Substitutions in a minibinder against bacterial peptide deformylase

Target, bacterial peptide deformylase: MQNERNKAGSGEPQPMRKVLDCDSPILRKKSKPITKIDDDLIDLIKEMFVIMKTTAPKGIGFAAPQIGELIRLVVIDYGEGEMVFINPEILSREGECIYKEGCLSIPGLWADVKRAEKIRFACTNLRGKRVEGEATGILARVLQHEIDHLDGKLFTDYIEPGQEIELDEGVTLPKRFQEKLMKGDKK

Starting binder: LGGRRWSEVAAEARRKVREYLSREEGYPLDAPLEFIPQAWAEEDGIDVVVYVIAPDGRRYLLDIHL

The two are predicted to dock like this:
Amino acid sequence: MQNERNKAGSGEPQPMRKVLDCDSPILRKKSKPITKIDDDLIDLIKEMFVIMKTTAPKGIGFAAPQIGELIRLVVIDYGEGEMVFINPEILSREGECIYKEGCLSIPGLWADVKRAEKIRFACTNLRGKRVEGEATGILARVLQHEIDHLDGKLFTDYIEPGQEIELDEGVTLPKRFQEKLMKGDKK
Amino acid sequence: LGGRRWSEVAAEARRKVREYLSREEGYPLDAPLEFIPQAWAEEDGIDVVVYVIAPDGRRYLLDIHL
């Protein structure tokens, strides 16, 4: 909760939340809109950036459901600085491109995913005002990936039967994904 | 963002916030402030909203136009 700075060092530090893996049913639920922008939300945003920065490999996008919070909050940093998206919504999609994606909730799995090349989007700023923007390139890619999390979608949903995947050395997929992805069966 | 990179917009916003808070609240210009900025393009520039946490625990929500 609020840090007031008067918390003596005697208080226990809050443990950082852990990233949920792809077997967690929470990742398939739809997240609720954020209606209050308060200090607790700010603290959560900061925690999400810390978690994303400490993953191996370092995450570039992160959605609140991945730590068990079913709210429409996304954070992004792909090397241009920290970005926050509250209640992000895609308004339009244009073009297509293929990009190799990975996910903090499915460590060590990588696969090509087709998505829009350019998007228009809306979100809520820290004053609670609706704002709109456009994204291309890596930002468009990551934002589409993270917004899917808010709707209970995983990037592996786009992998076609028989499609080639990449696994990091020593990584074992959950059995559910192994059967689906390795058999080449249709979804 | 009007042809500007996010890193450049964020850096300029942080500088303006540091100057403002130093003048109005007395923080050193190099104080360890924490920033959470958002920006969007407007016809006449870039609007930025910055949430700031100062080292004494005070919190500010500031609007910057670039």

All structures and outcomes here are computed predictions, and none has been checked by experiment.

1. The first trial changes the binder's Gln38 to Phe and Val49 to Ala. Gln38, in the first strand, hydrogen-bonds to the backbone of target Val84 and Leu126 and lies against Asn125 and Leu126. Val49, in the second strand, rests on target Leu126 and Arg127. Carrying both substitutions, the complex appears less stable in the model than the running best, which is still the starting design. The binder shifts, Phe38 keeps only a backbone hydrogen bond to Val84, and Ala49 scarcely reaches its former partners. Losing the amide and shrinking the valine could each be responsible.

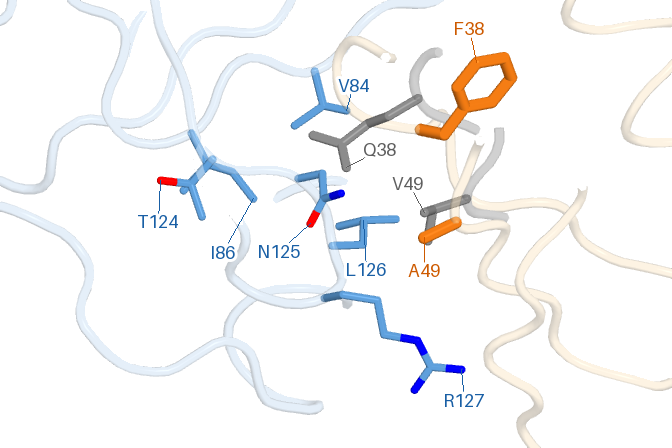
Gln38 to Phe and Val49 to Ala near target Val84, Leu126 and Arg127, with old side chains in gray, new ones in orange and target residues in blue. Dashes in these pictures mark polar contacts in a single prediction; the text counts only contacts that most of the models share.

2. Next is Gln38 to Tyr alone, again replacing the amide that bonds to the target backbone. The binder is predicted to end up binding worse. The tyrosine lies against target Val84, Phe85, Cys123, Asn125 and Leu126, but the hydrogen bonds are gone. Since both aromatic replacements give up the bond to Leu126, this spot probably needs a polar partner for the backbone more than extra bulk.

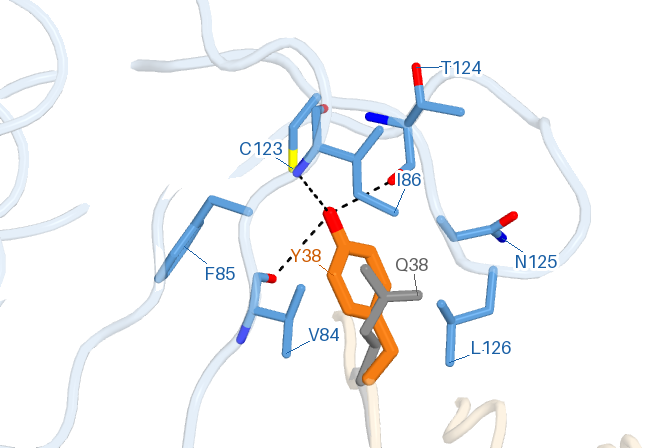
Gln38 to Tyr among target Val84, Phe85, Cys123, Asn125 and Leu126.

3. This trial pairs Arg5 to Gln with Pro55 to Val, both in binder loops. Arg5 forms a salt bridge with target Glu80, while Pro55 has no lasting contact. The variant's predicted grip on the target is looser than before. Gln5 only grazes Glu80, and Val55 stays clear of the target. The missing charge pair is a plausible cause, though removing the proline may also loosen its loop.

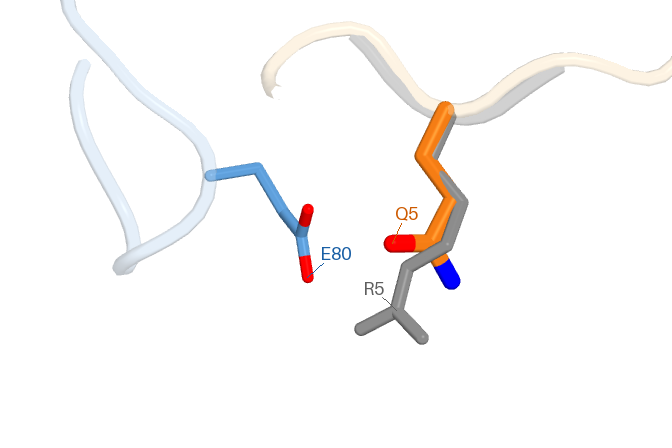
Arg5 to Gln beside target Glu80.

4. Val50 to Ala trims a second-strand residue that makes no sustained contact with the target. With this substitution, the modelled complex appears about as stable as the running best, and the valine stays. Ala50 just brushes target Leu126. The binder's Gln38 gains a hydrogen bond to the backbone of target Thr124, while its Ile36 loses touch with target Ile42, so small changes may be cancelling out.

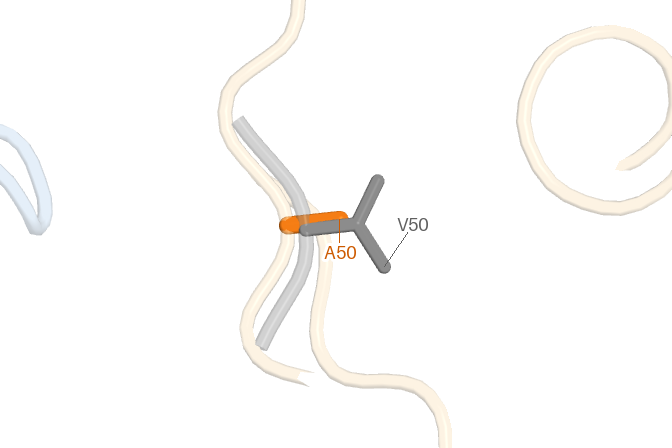
Val50 to Ala, with no target residue near enough to draw.

5. Arg59 to Asp reverses a charge in the third strand, where the arginine lies against target Asp39 and forms salt bridges with Asp39 and Asp43. The binder is expected to bind worse. Asp59 sits close to the like-charged Asp39, the binder's Tyr51 loses its hydrogen bond to that residue, and its Ile36 comes off target Ile42. Trading attraction for repulsion at an acidic patch is the likely explanation.

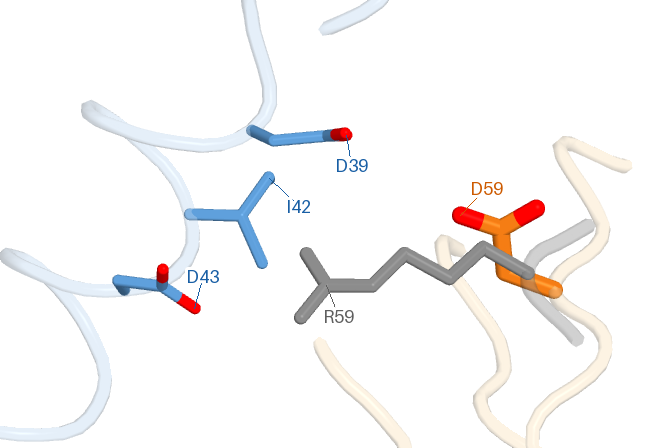
Arg59 to Asp near target Asp39, Ile42 and Asp43.

6. Trp6 to Arg replaces a helix residue that covers target Glu80, Gly81 and Met83 and hydrogen-bonds to the backbone of Glu82. The variant's computed grip is no tighter or looser than before, so Trp6 is retained. Arg6 finds no regular partner, and the binder's Ser7 lets go of Glu80. However, the binder settles into a different position, with its Pro37 against target Phe49 and Glu82 and its Trp40 against Phe85. These new contacts may make up for the losses.

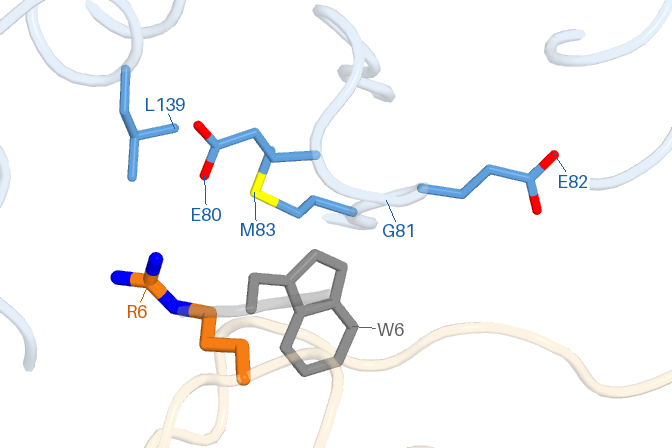
Trp6 to Arg near target Glu80, Gly81, Glu82 and Met83.

7. Here the substitutions are Glu34 to Thr and Arg59 to His. Glu34, in the first strand, pairs with target Lys46, and Arg59 pairs with Asp39 and Asp43. Carrying the two, the complex is predicted to be less stable than the running best. Thr34 has no persistent contact, and His59 offers only a hydrogen bond to Asp39. The lost salt bridges probably account for this, but the cost cannot be divided between the positions.

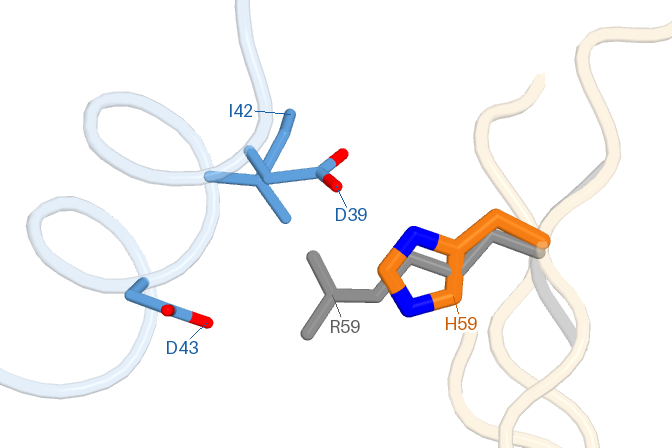
Arg59 to His near target Asp39, Ile42 and Asp43.

8. Gly2 to Lys changes the binder's N-terminal loop, where the glycine does not engage the target. In the prediction, the binder ends up binding better, and this variant becomes the running best. Lys2 does not engage the target either, so the contacts leave the gain unexplained.

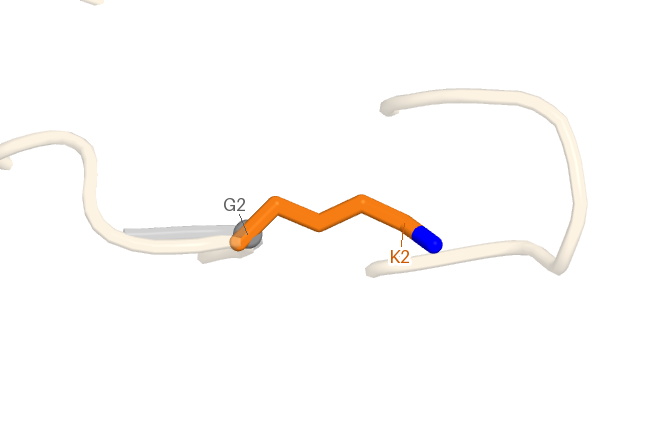
Gly2 to Lys, with no target residue close enough to show.

9. This trial combines Ile36 to Val with Leu62 to Asp. Ile36, in the first strand, nestles against target Ile42 and Ile45, while Leu62, in the third, only skims Arg127. The variant's modelled grip is far looser than before. Val36 makes only glancing contact with target Ile42, Val84 and Leu126, and Asp62 still just skims Arg127. The binder also loses the salt bridge from Arg59 to target Asp39 and the backbone hydrogen bond from Leu61 to Arg127. Valine may be too short for the hydrophobic patch, and aspartate, a poor strand former, may disturb the sheet. Either could dominate.

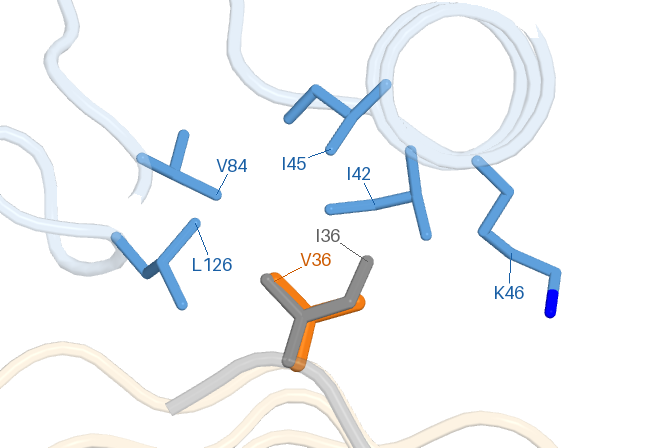
Ile36 to Val near target Ile42, Ile45, Val84 and Leu126.

10. Leu61 to Glu and Asp63 to Val both alter the third strand. Leu61 rests on target Leu126 and Arg127 and makes a backbone hydrogen bond with the latter, while Asp63 forms a salt bridge with that arginine. With this pair, the computed complex appears much less stable than the running best. Glu61 takes over the salt bridge and both new side chains touch Arg127, but the Leu126 contact and the hydrogen bond disappear. A relocated charge pair seems a poor replacement for the original arrangement.

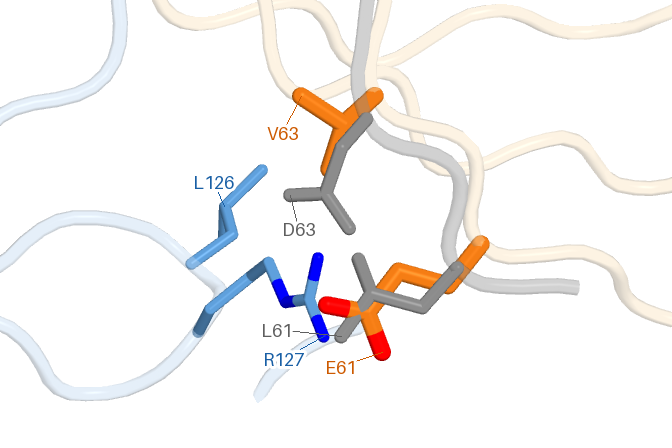
Leu61 to Glu and Asp63 to Val beside target Leu126 and Arg127.

11. Arg14 to Lys comes together with Tyr51 to His. Arg14 is a helix residue with no settled target contact, and Tyr51, in the second strand, hydrogen-bonds to target Asp39 and leans on Ile42. The binder is predicted to bind better, and both substitutions join Lys2 in the running best. His51 keeps the Ile42 contact without the hydrogen bond, and Lys14 remains off the interface. That bond appears dispensable, but the contacts do not show why the pair helps or which substitution matters.

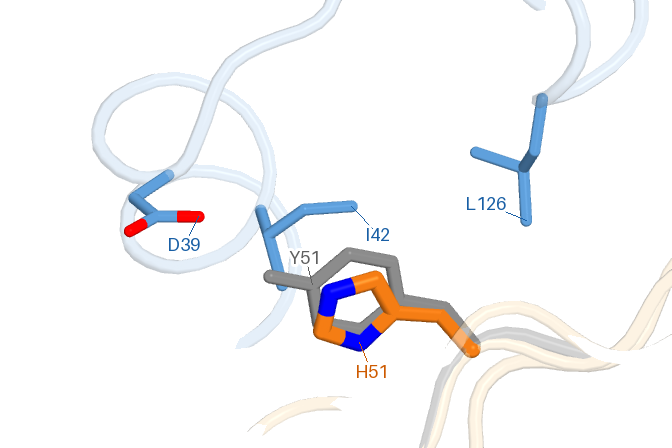
Tyr51 to His near target Asp39, Ile42 and Leu126.

12. Val50 to Ala is tried on the updated running best, where the valine still has no regular target partner. This time the variant's predicted grip is looser than before. As in trial 4, Ala50 brushes target Leu126 and the binder's Ile36 loses target Ile42, but no new hydrogen bond accompanies that loss. Val50 may support the sheet from within, with an importance that depends on the surrounding sequence.

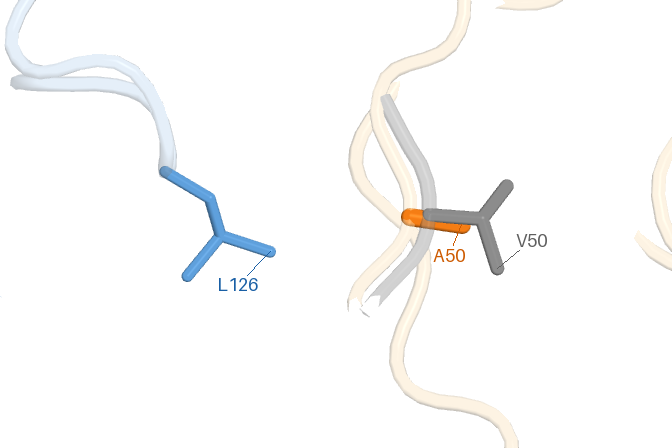
Val50 to Ala near target Leu126.

13. Arg59 to Gly removes the side chain that bridges to target Asp39 and Asp43. Carrying this substitution, the complex appears far less stable in the model than the running best. Gly59 holds on to nothing on the target, and glycine may also make the strand more flexible. Together with the Asp and His variants, this suggests that the acidic patch favors a long, positively charged side chain.

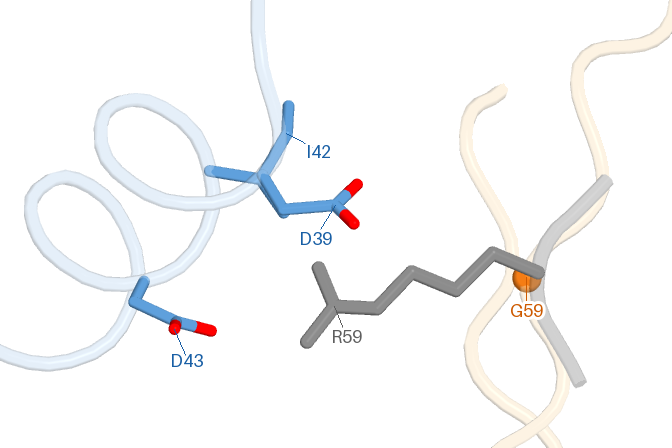
Arg59 to Gly near target Asp39, Ile42 and Asp43.

14. This trial makes Glu42 to Met and Leu61 to Ile. The binder's Glu42, in the first strand, lightly touches target Lys129, and Leu61 sits on Leu126 and Arg127. The binder is expected to end up binding much worse. Met42 has no lasting contact, and Ile61 keeps its hold on Arg127 but misses Leu126. Elsewhere, the binder's Trp40 gains contacts with target Phe121, Cys123 and Glu132, while its Ser7 loses some with Glu80. Leu126 was also lost in trial 10, which hints that leucine's shape matters, although neither trial changes position 61 alone.

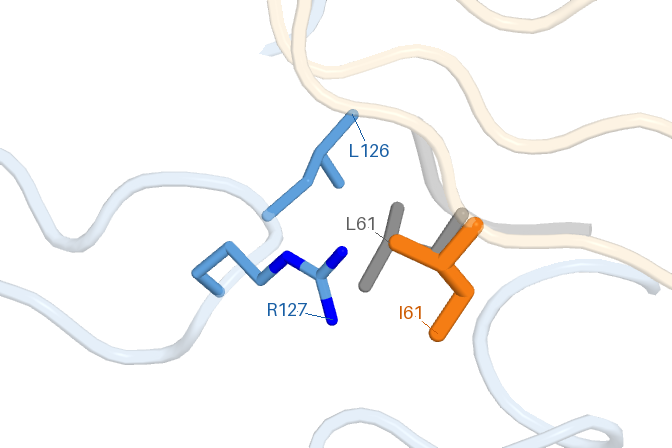
Leu61 to Ile beside target Leu126 and Arg127.

15. Pro37 to Ile replaces a first-strand proline that has no consistent target contact in the running best. The variant's computed grip is tighter than before, and the substitution is kept. Ile37 only grazes target Glu82, which hardly explains the gain. Isoleucine suits a strand much better than proline, so it may steady the segment that presents the binder's Ile36 and Gln38.

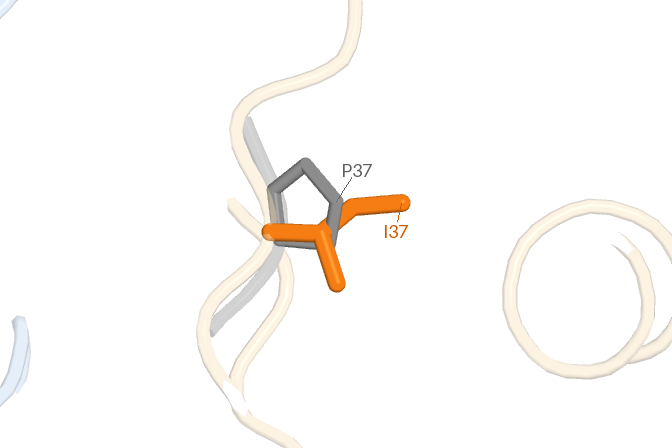
Pro37 to Ile, with no target residue within drawing range.

The best design overall carries Gly2 to Lys, Arg14 to Lys, Pro37 to Ile and Tyr51 to His, and it is predicted to bind far better than the starting design.

Final binder: LKGRRWSEVAAEAKRKVREYLSREEGYPLDAPLEFIIQAWAEEDGIDVVVHVIAPDGRRYLLDIHL

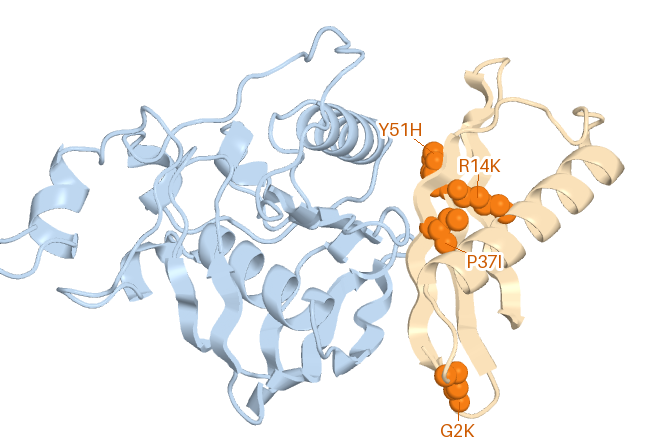
The whole final complex, with the target in pale blue, the binder in pale orange and the side chains that differ from the start as orange spheres.

For this target, the predictions favor a binder sheet with a hydrophobic center and matched charges around it. The binder's Ile36 covers target Ile42, Ile45, Val84 and Leu126, with Val49 and Leu61 on Leu126 and Arg127, Trp40 on Asn125 and Val131, and His51 on Ile42. Position 38 favors an amide that can bond to the target backbone, at Thr124 and Leu126 in the final model. Among the charges, the clearest preference is for binder Arg59 opposite target Asp39 and Asp43. Binder Arg5, Glu34 and Asp63 pair with target Glu80, Lys46 and Arg127 respectively, though they were only changed alongside other residues. The binder's Trp6 and Ser7 hold the target loop around Glu80, where the tryptophan appears replaceable.

The models argue against aromatic rings at binder position 38, against an acidic or missing side chain at 59 and, less certainly, against shortening or reshaping the hydrophobic residues at 36, 49, 50 and 61. None of the retained substitutions adds a firm contact of its own, so positions beside and away from the interface also deserve attention, such as a strand proline that can give way to a better strand former.